# Designing a nanobody against ribosomal RNA methyltransferase E

The target is ribosomal RNA small subunit methyltransferase E from Gammaproteobacteria, an enzyme that methylates 16S rRNA.

Target sequence: MRTIRTYVDLPLSAGAELDLPAAAAEHLVRVLRLAVGNPVTLFNGDGHDYAATLLSVGRGATHVRITAMQVNAAESPFALTLAQGLARGDKMDLVVQKATELGVTRVVPLVTERSEVRLDAARAAKRHEHWRAIAVSACEQCGRARVPEILPATPLAAWLTALPDDGALRLALLPTATCSLRQLPAPAAGALVVIGPEGGLGAQDIAALVDAGFTGLNLGPRILRTETAGLAALAALQAMHGDF

The binder is a 125-residue nanobody (VHH).

Starting sequence: QVQLQESGGGLVQAGGSLRLSCAASGHTSSINAMGWFRQAPGKEREFVGAIYFFFNITSYADSVKDRFTISRDNAKNTVYLEMNNLKPEDTAVYYCAAAGFGTRSYTEAERRSYWGQGTQVTVSS

Predicted structure:
């Protein structure tokens, strides 16, 4: 039996006591049925696990004491960005959840030439909140103590203009590409992986990626669905350069 | 280390055609793209066109689009520039250039990593 992991958006330190936020408290006590004296692991995204014990439940607040801080070893040493063309339906939820499990550093939902999903500012903000919550829940399940950064949905050209010159491999997944994983140079600083939506990357997208120093990458002879291709690339890059 | 050698330059009448070649040698597995720039007297070096190996696409400056074609012989590590319907304003020294992985802004001369010596193309009226 493993200790329950719960994210809290609060400062944490060994020896401190705190009231849990209402949502976390309800989940631990009413859904998971933890009681006074039960252990829980808290994390706030700083990279540490905080061992805690429930001191009181169900009367005004759920109160805990943090008994120890431990460095969490679940973070991959290889920085990975997944820039995913907005996919239809709930596919983005799967992508965020599974990319988090695979150790992704950052997820960038992209608006591309062939994106069928269109979001106004309010819907974009709501989707960003939703995807961040999915990443947090995935961290609670998979054991990460740093939440990957989830960016708001961003036009491809704007995202490319803002990229730092940091030595990361810049990869675009295309069925027509001719570079295999084995042909890639050793990365200096991690990798950025772009994948288009269901309709693929268009000519204007490809021109922008070329200008930004991307290399077309092929993941073998079978056509992968958009939600599959990015996750497969993350796993392969973790095996080659990360903690797999 | 990559070395680039151009050939095929010369004198041609307006409306004529010419084919330039650029052979790459050395550490050619590190090359992600090859292309052509040109420099007329008193002008800055300007982008002509490029082939991007792993995207498998070509691109061209607007001034030469539909008249110039870039192709590649992968077995010989050679890129060609076929120039048709040549005009006096195409007169320049033509330089082959190559870029490794991660090179950005391929159309900007200052961002290219490897250059050939150049070959003169002169188009007479």
């Amino acid at each position: 039996m493993r200790t329950i992991r719960t994210y809290v958006d609060l400062p944490l330190s060994a020896g401190a006591e705190l009231d849990l936020p209402a949502a976390a408290a309800e989940h631990l006590v009413r859904v998971l049925r933890l009681a006074v004296g039960n252990p829980v692991t808290l994390f706030n995204g700083d990279g540490h696990d905080y061992a805690a014990t429930l001191l009181s439940v169900g009367r005004g607040a759920t109160h805990v004491r943090i008994t120890a801080m431990q460095v969490n070893a679940a973070e991959s040493p290889f920085a990975l960005t997944l820039a995913q063309g907005l996919a239809r339906g709930d596919k983005m939820d799967l992508v965020v959840q599974k990319a988090t499990e695979l150790g992704v550093t950052r997820v960038v939902p992209l608006v591309t030439e062939r994106s069928e999903v269109r979001l106004d500012a309010a819907r974009a903000a709501k989707r960003h909140e939703h995807w961040r919550a999915i990443a947090v829940s995935a961290c609670e399940q998979c054991g990460r103590a740093r939440v990957p950064e989830i960016l708001p949905a961003t036009p491809l050209a704007a995202w490319l203009t803002a990229l730092p010159d940091d030595g990361a491999l810049r990869l675009a997944l295309l069925p027509t590409a001719t570079c295999s994983l084995r042909q890639l140079p050793a990365p200096a600083a991690g990798a950025l992986v772009v994948i288009g939506p269901e309709g693929g990357l268009g000519a204007q997208d490809i021109a922008a990626l070329v200008d930004a120093g991307f290399t077309g990458l092929n993941l073998g002879p079978r056509i992968l669905r958009t939600e599959t291709a990015g996750l497969a690339a993350l796993a392969a890059l973790q095996a080659m350069h990360g903690d797999f | 280390q990559v070395q680039l050698q151009e050939s095929g330059g010369g004198l041609v009448q307006a409306g004529g055609s010419l084919r330039l070649s650029c052979a790459a040698s050395g550490h050619t597995s590190s090359i992600n793209a090859m292309g052509w720039f040109r420099q007329a007297p008193g002008k800055e070096r300007e982008f002509v066109g490029a082939i991007y190996f792993f995207f498998n696409i070509t691109s061209y400056a607007d001034s030469v689009k539909d008249r110039f074609t870039i192709s590649r012989d992968n077995a010989k590590n050679t890129v060609y520039l076929e120039m048709n319907n040549l005009k006096p304003e195409d007169t320049a020294v033509y330089y082959c250039a190559a870029a490794g992985f991660g090179t950005r802004s391929y159309t900007e001369a200052e961002r290219r990593s490897y250059w050939g010596q150049g070959t003169q193309v002169t188009v007479s009226s």

The site spans helices, strands and loops within target residues 160–185 and 206–216. Numbering is sequential along each chain, rather than following an antibody scheme. Every structure and binding outcome here comes from computation, not experiment. Substitutions are always in the binder, and each variant is built from and compared with the running best, initially the starting design.

## 1. G102A and Y106H

In CDR3, G102 grazes target G213 and Y106 rests against target V210. What do alanine and histidine do here?

Result: The pair is predicted to weaken binding greatly, and no reliable pose emerges. Lost backbone flexibility or a smaller ring against V210 could be responsible.

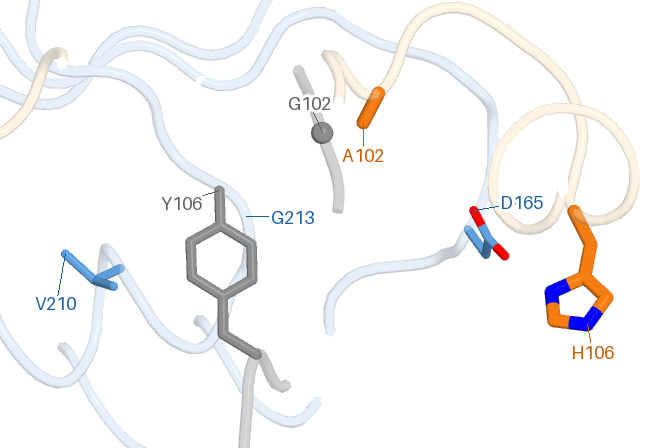
G102A and Y106H overlaid on the starting pose near D165, V210 and G213, with old side chains gray, new ones orange and target residues blue. Only one of the repeated predictions is pictured each time, with dashes for its possible hydrogen bonds; only those that persist from model to model count as bonds in the text.

## 2. F54I, F55L and G102D

In CDR2, F54 touches target C179 and T215 and forms a backbone hydrogen bond with T178. F55 sits in a largely hydrophobic target pocket lined by A172, L174, I206, V210 and F214–G216. What follows if both become aliphatic and G102, beside target G213, becomes aspartate?

Result: This variant is expected to reduce affinity sharply. Its placement is uncertain; smaller side chains may fill the site poorly, though the new charge could also matter.

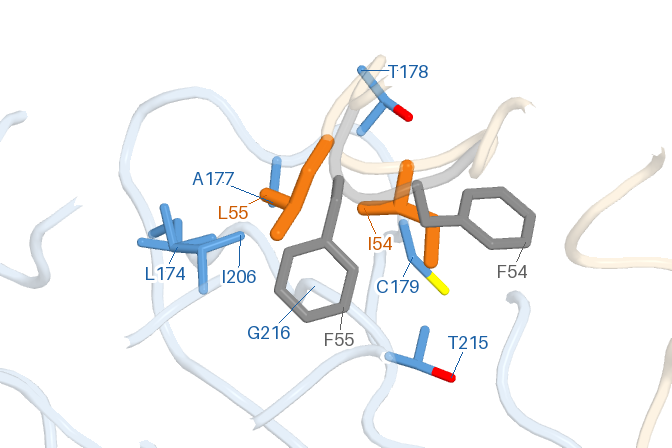
F54I and F55L overlaid on the starting pose near target L174, T178, C179 and I206.

## 3. G102T and R104N

G102 skims target G213, while CDR3's R104 contacts target A212 and forms a salt bridge with D165, despite the like-charged R170 nearby. How do threonine and asparagine compare?

Result: The change is computed to be strongly unfavorable, with no dependable pose. Asparagine lacks arginine's reach and charge, and branched threonine may constrain the loop.

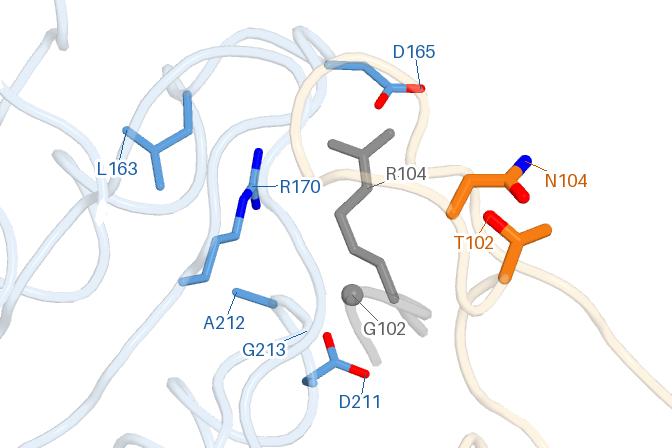
G102T and R104N overlaid on the starting pose near target D165, R170 and G213.

## 4. F54Q and F101V

F54 lies against target C179 and T215, and CDR3's F101 against P185 and T215. What happens when both rings go?

Result: Binding is predicted to diminish greatly, and the complex cannot be modelled confidently. Removing two sources of contact around T215 is a plausible cause.

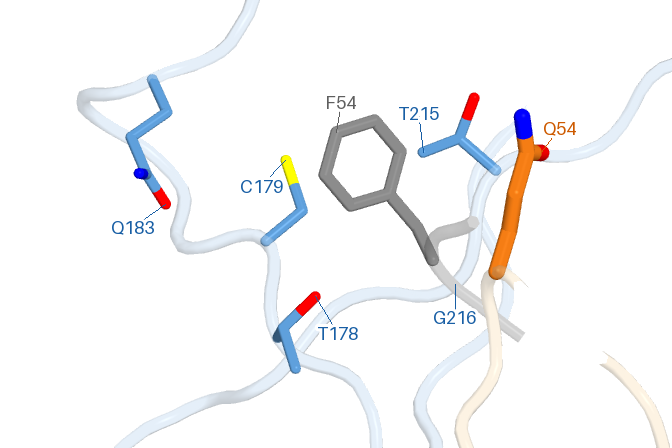
F54Q near target T178, C179 and T215.

## 5. F55L, F101D and R104L

F55 occupies the pocket, F101 touches target P185 and T215, and R104 pairs with target D165. What is the effect of replacing all three?

Result: A large drop in affinity is expected, with no trustworthy pose. Three contacts are disturbed together, so no single substitution can be blamed.

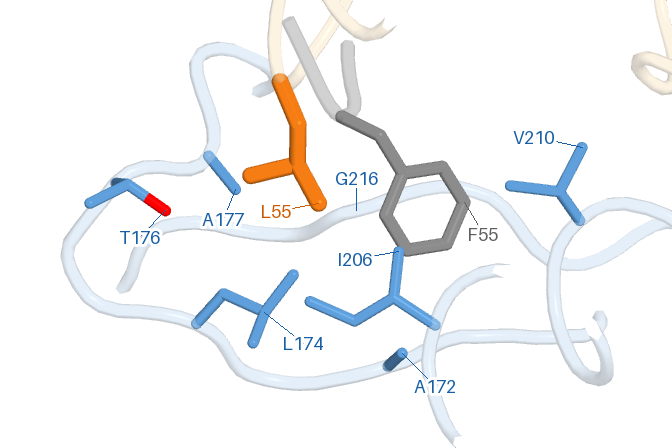
F55L overlaid on the starting pose near target A172, L174, I206 and V210.

## 6. F55W and A109P

F55 is the pocket residue, whereas CDR3's A109 has no consistent target contact. How do tryptophan and proline fare?

Result: The pair is predicted to strengthen binding and becomes the running best. W55 keeps the pocket contacts, reaches target L209 and hydrogen-bonds to the F214 backbone, although binder Y106 loses V210. The larger ring and its NH probably help; P109 makes no steady contact but could stiffen the loop.

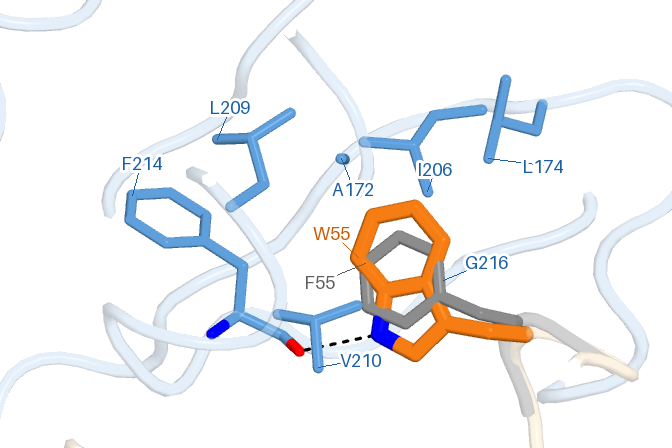
F55W among target L174, I206, L209 and F214.

## 7. N56D, R104F and S105T

CDR2's N56 brushes target T176, R104 pairs with target D165, and CDR3's S105 shares a backbone hydrogen bond with target D211. What do these three substitutions bring?

Result: They are computed to be highly unfavorable, leaving the pose unresolved. Phenylalanine cannot make arginine's polar contacts, which may explain part of the loss.

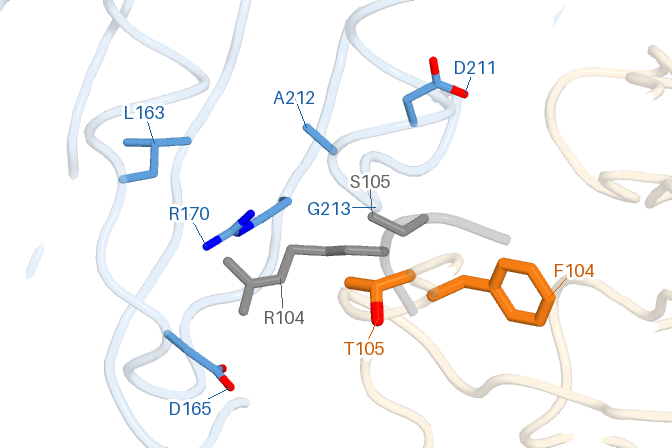
R104F and S105T near target D165, R170 and D211.

## 8. F101H and S105F

F101 contacts target P185 and T215, and S105 bonds to target D211 through its backbone. What comes of a polar ring at 101 and a hydrophobic one at 105?

Result: This variant is predicted to weaken binding severely. Without a credible pose, the cause remains unclear.

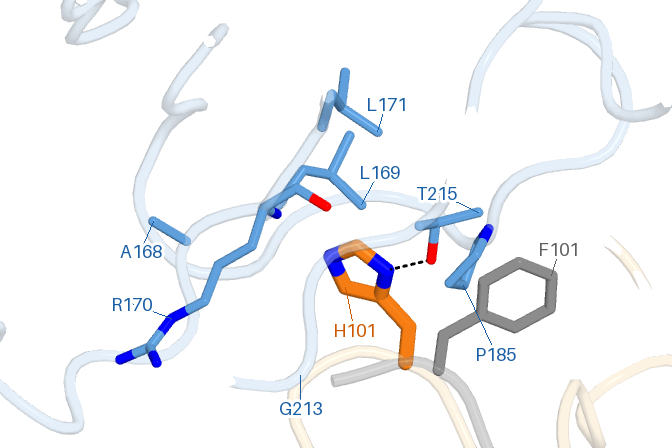
F101H near target L169, R170, P185 and T215.

## 9. T103R and S105L

CDR3's T103 lightly touches target V210 and G213, near the bond between S105 and target D211. How do arginine and leucine affect binding?

Result: Affinity is expected to stay about the same, so the running best stands. R103 gains a salt bridge to D165 as R104 loses its own. L105 has no steady contact, and binder F53 loses its backbone bond to target T178. Gains and losses appear to cancel.

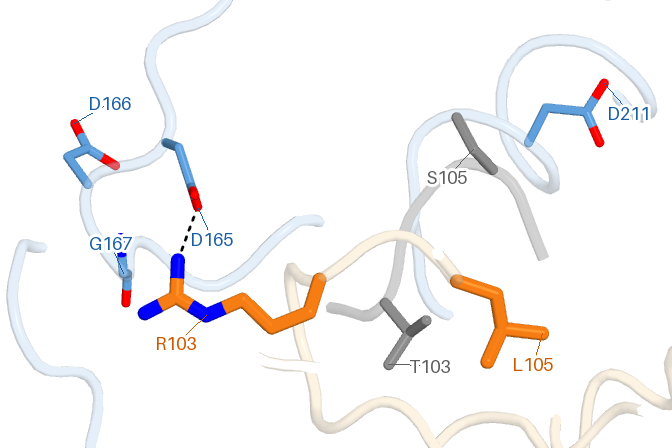
T103R and S105L near target D165 and D211.

## 10. F53W and T103Q

CDR2's F53 hydrogen-bonds through its backbone to target T178, and T103 grazes target V210 and G213. What do larger side chains do?

Result: The pair is expected to enhance affinity and is carried forward. W53 only brushes T178, and Q103 only G213. However, binder G102 gains a backbone bond with G213, and R104 trades D165 for the target L160 backbone. The benefit may be indirect, through how CDR3 settles.

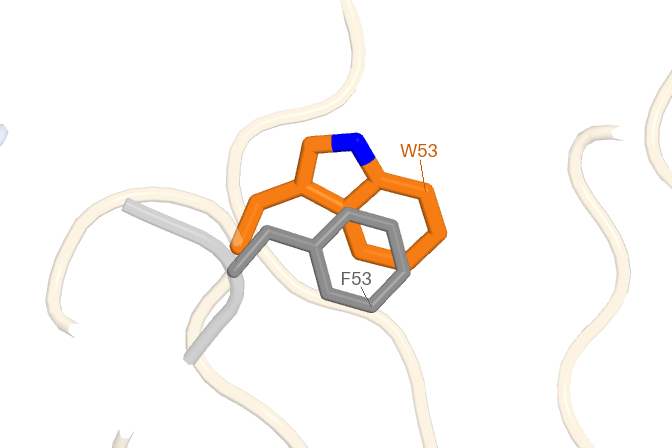
F53W, with no target residue close enough to be drawn.

## 11. F54Y, W55F and F101N

F54 contacts target T178, C179 and T215, W55 fills the pocket, and F101 leans on target P185 and T215. What happens with tyrosine, a restored phenylalanine and asparagine?

Result: The combination is predicted to boost binding and becomes the running best. Y54 adds target G216, while F55 gives up L209 and the F214 hydrogen bond. N101 leaves P185, touches L169 and R170, and hydrogen-bonds to T215 and the R170 backbone. CDR1's N32 gains bonds to the target G213 and F214 backbones. This polar network probably outweighs the lost contacts.

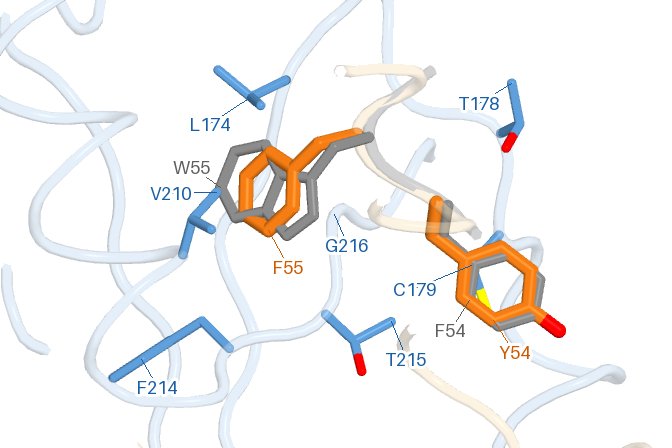
F54Y and W55F near target L174, T178, C179 and F214.

## 12. N32T, Y54R and S105R

N32 hydrogen-bonds to target G213, F214 and T215. Y54 and S105 make backbone bonds with target T178 and D211, respectively. How do threonine and two arginines compare?

Result: Binding is predicted to diminish substantially. T32 still touches T215 but loses all those hydrogen bonds, and R54 swaps T178 for the target Q183 backbone. R105 keeps its bond, and binder W53 gains one to T178. Losing the N32 network is a likely contributor.

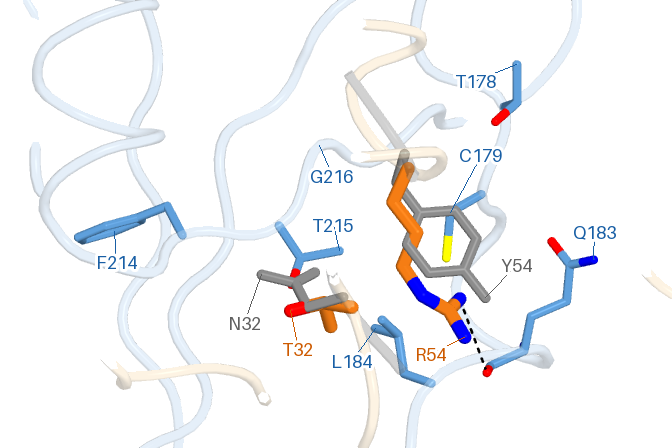
N32T and Y54R near target T178, Q183, F214 and T215.

## 13. Y54F, N101F and Q103T

Y54 lies against target C179, T215 and G216, N101 bonds to R170 and T215, and Q103 skims G213. What does restoring the starting residues do?

Result: The reversal is expected to reduce affinity. F54 keeps tyrosine's contacts and T103 remains peripheral, but F101 returns to target P185, and the hydrogen bonds at 101 vanish along with N32's bonds to the target backbone. This suggests that N101 matters, without isolating it.

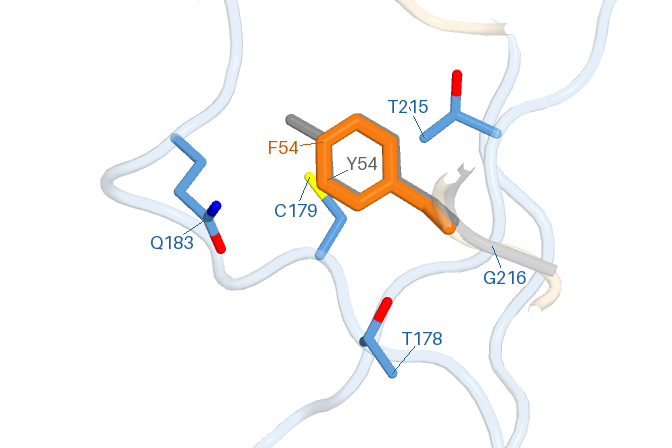
Y54F near target T178, C179, T215 and G216.

## 14. N101W and R104W

N101 bonds to target R170 and T215, and R104 to the target L160 and L163 backbones. What do two tryptophans offer?

Result: They are computed to be very unfavorable, and no convincing pose is found. Bulky rings probably cannot reproduce these polar contacts.

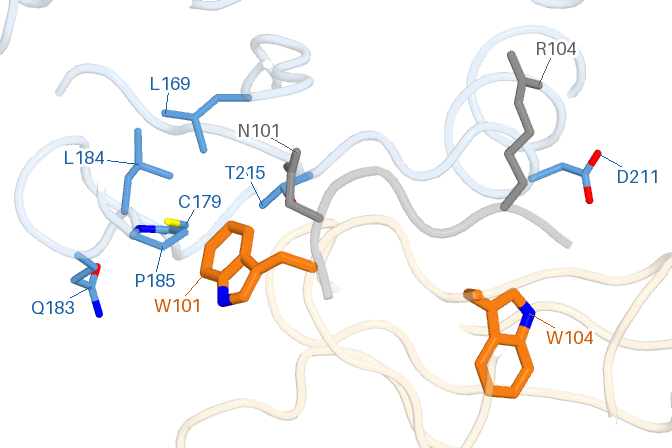
N101W and R104W near target L169, P185, D211 and T215.

## 15. Y52L, G102Q and S105G

CDR2's Y52 rests on target V210, while G102 and S105 make backbone bonds with target G213 and D211. How do leucine, glutamine and glycine fare?

Result: This variant is predicted to weaken binding. Yet all three interactions persist, Q102 adds bonds to the target G167 and A168 backbones, and binder Y106 regains V210. The contacts do not explain the decline.

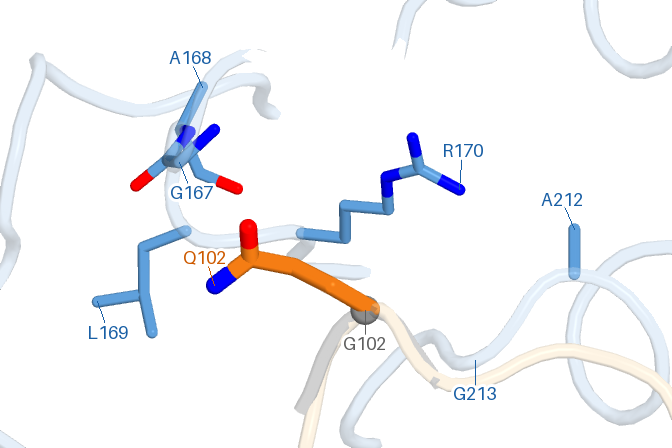
G102Q near target G167, A168, R170 and G213.

## What this target asks of a binder

Variant 11 is the overall best, with a confidently modelled interface and far stronger predicted binding than the start. It carries F53W, F54Y, F101N, T103Q and A109P.

Final sequence: QVQLQESGGGLVQAGGSLRLSCAASGHTSSINAMGWFRQAPGKEREFVGAIYWYFNITSYADSVKDRFTISRDNAKNTVYLEMNNLKPEDTAVYYCAAAGNGQRSYTEPERRSYWGQGTQVTVSS

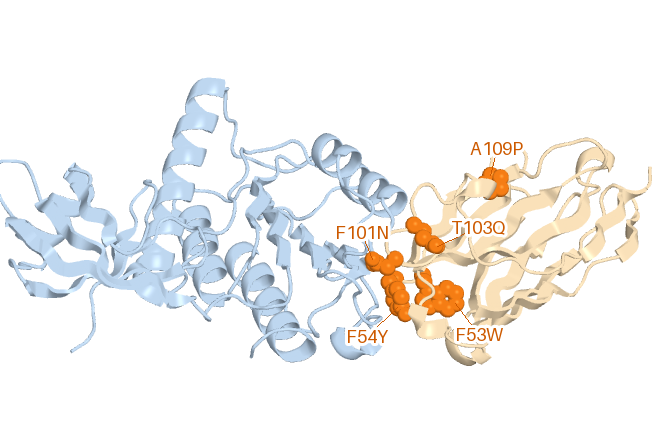
The final complex, with the target pale blue, the binder pale orange and side chains that differ from the start as orange spheres.

The predictions favor an aromatic CDR2: phenylalanine or tryptophan at binder position 55 for the hydrophobic pocket, tyrosine or phenylalanine at 54 against target C179 and T215, and Y52 on target V210. Beside these, they favor the asparagines N32 and N101, whose amides bond to target T215 and nearby backbone, and the long, polar R104. Binder G102 and S105 add backbone bonds to target G213 and D211.

Avoid non-aromatic residues at 54 and 55, and replacing G102 or R104: every variant with such a change is predicted to bind less well. Because substitutions always come in groups, these preferences remain inferences.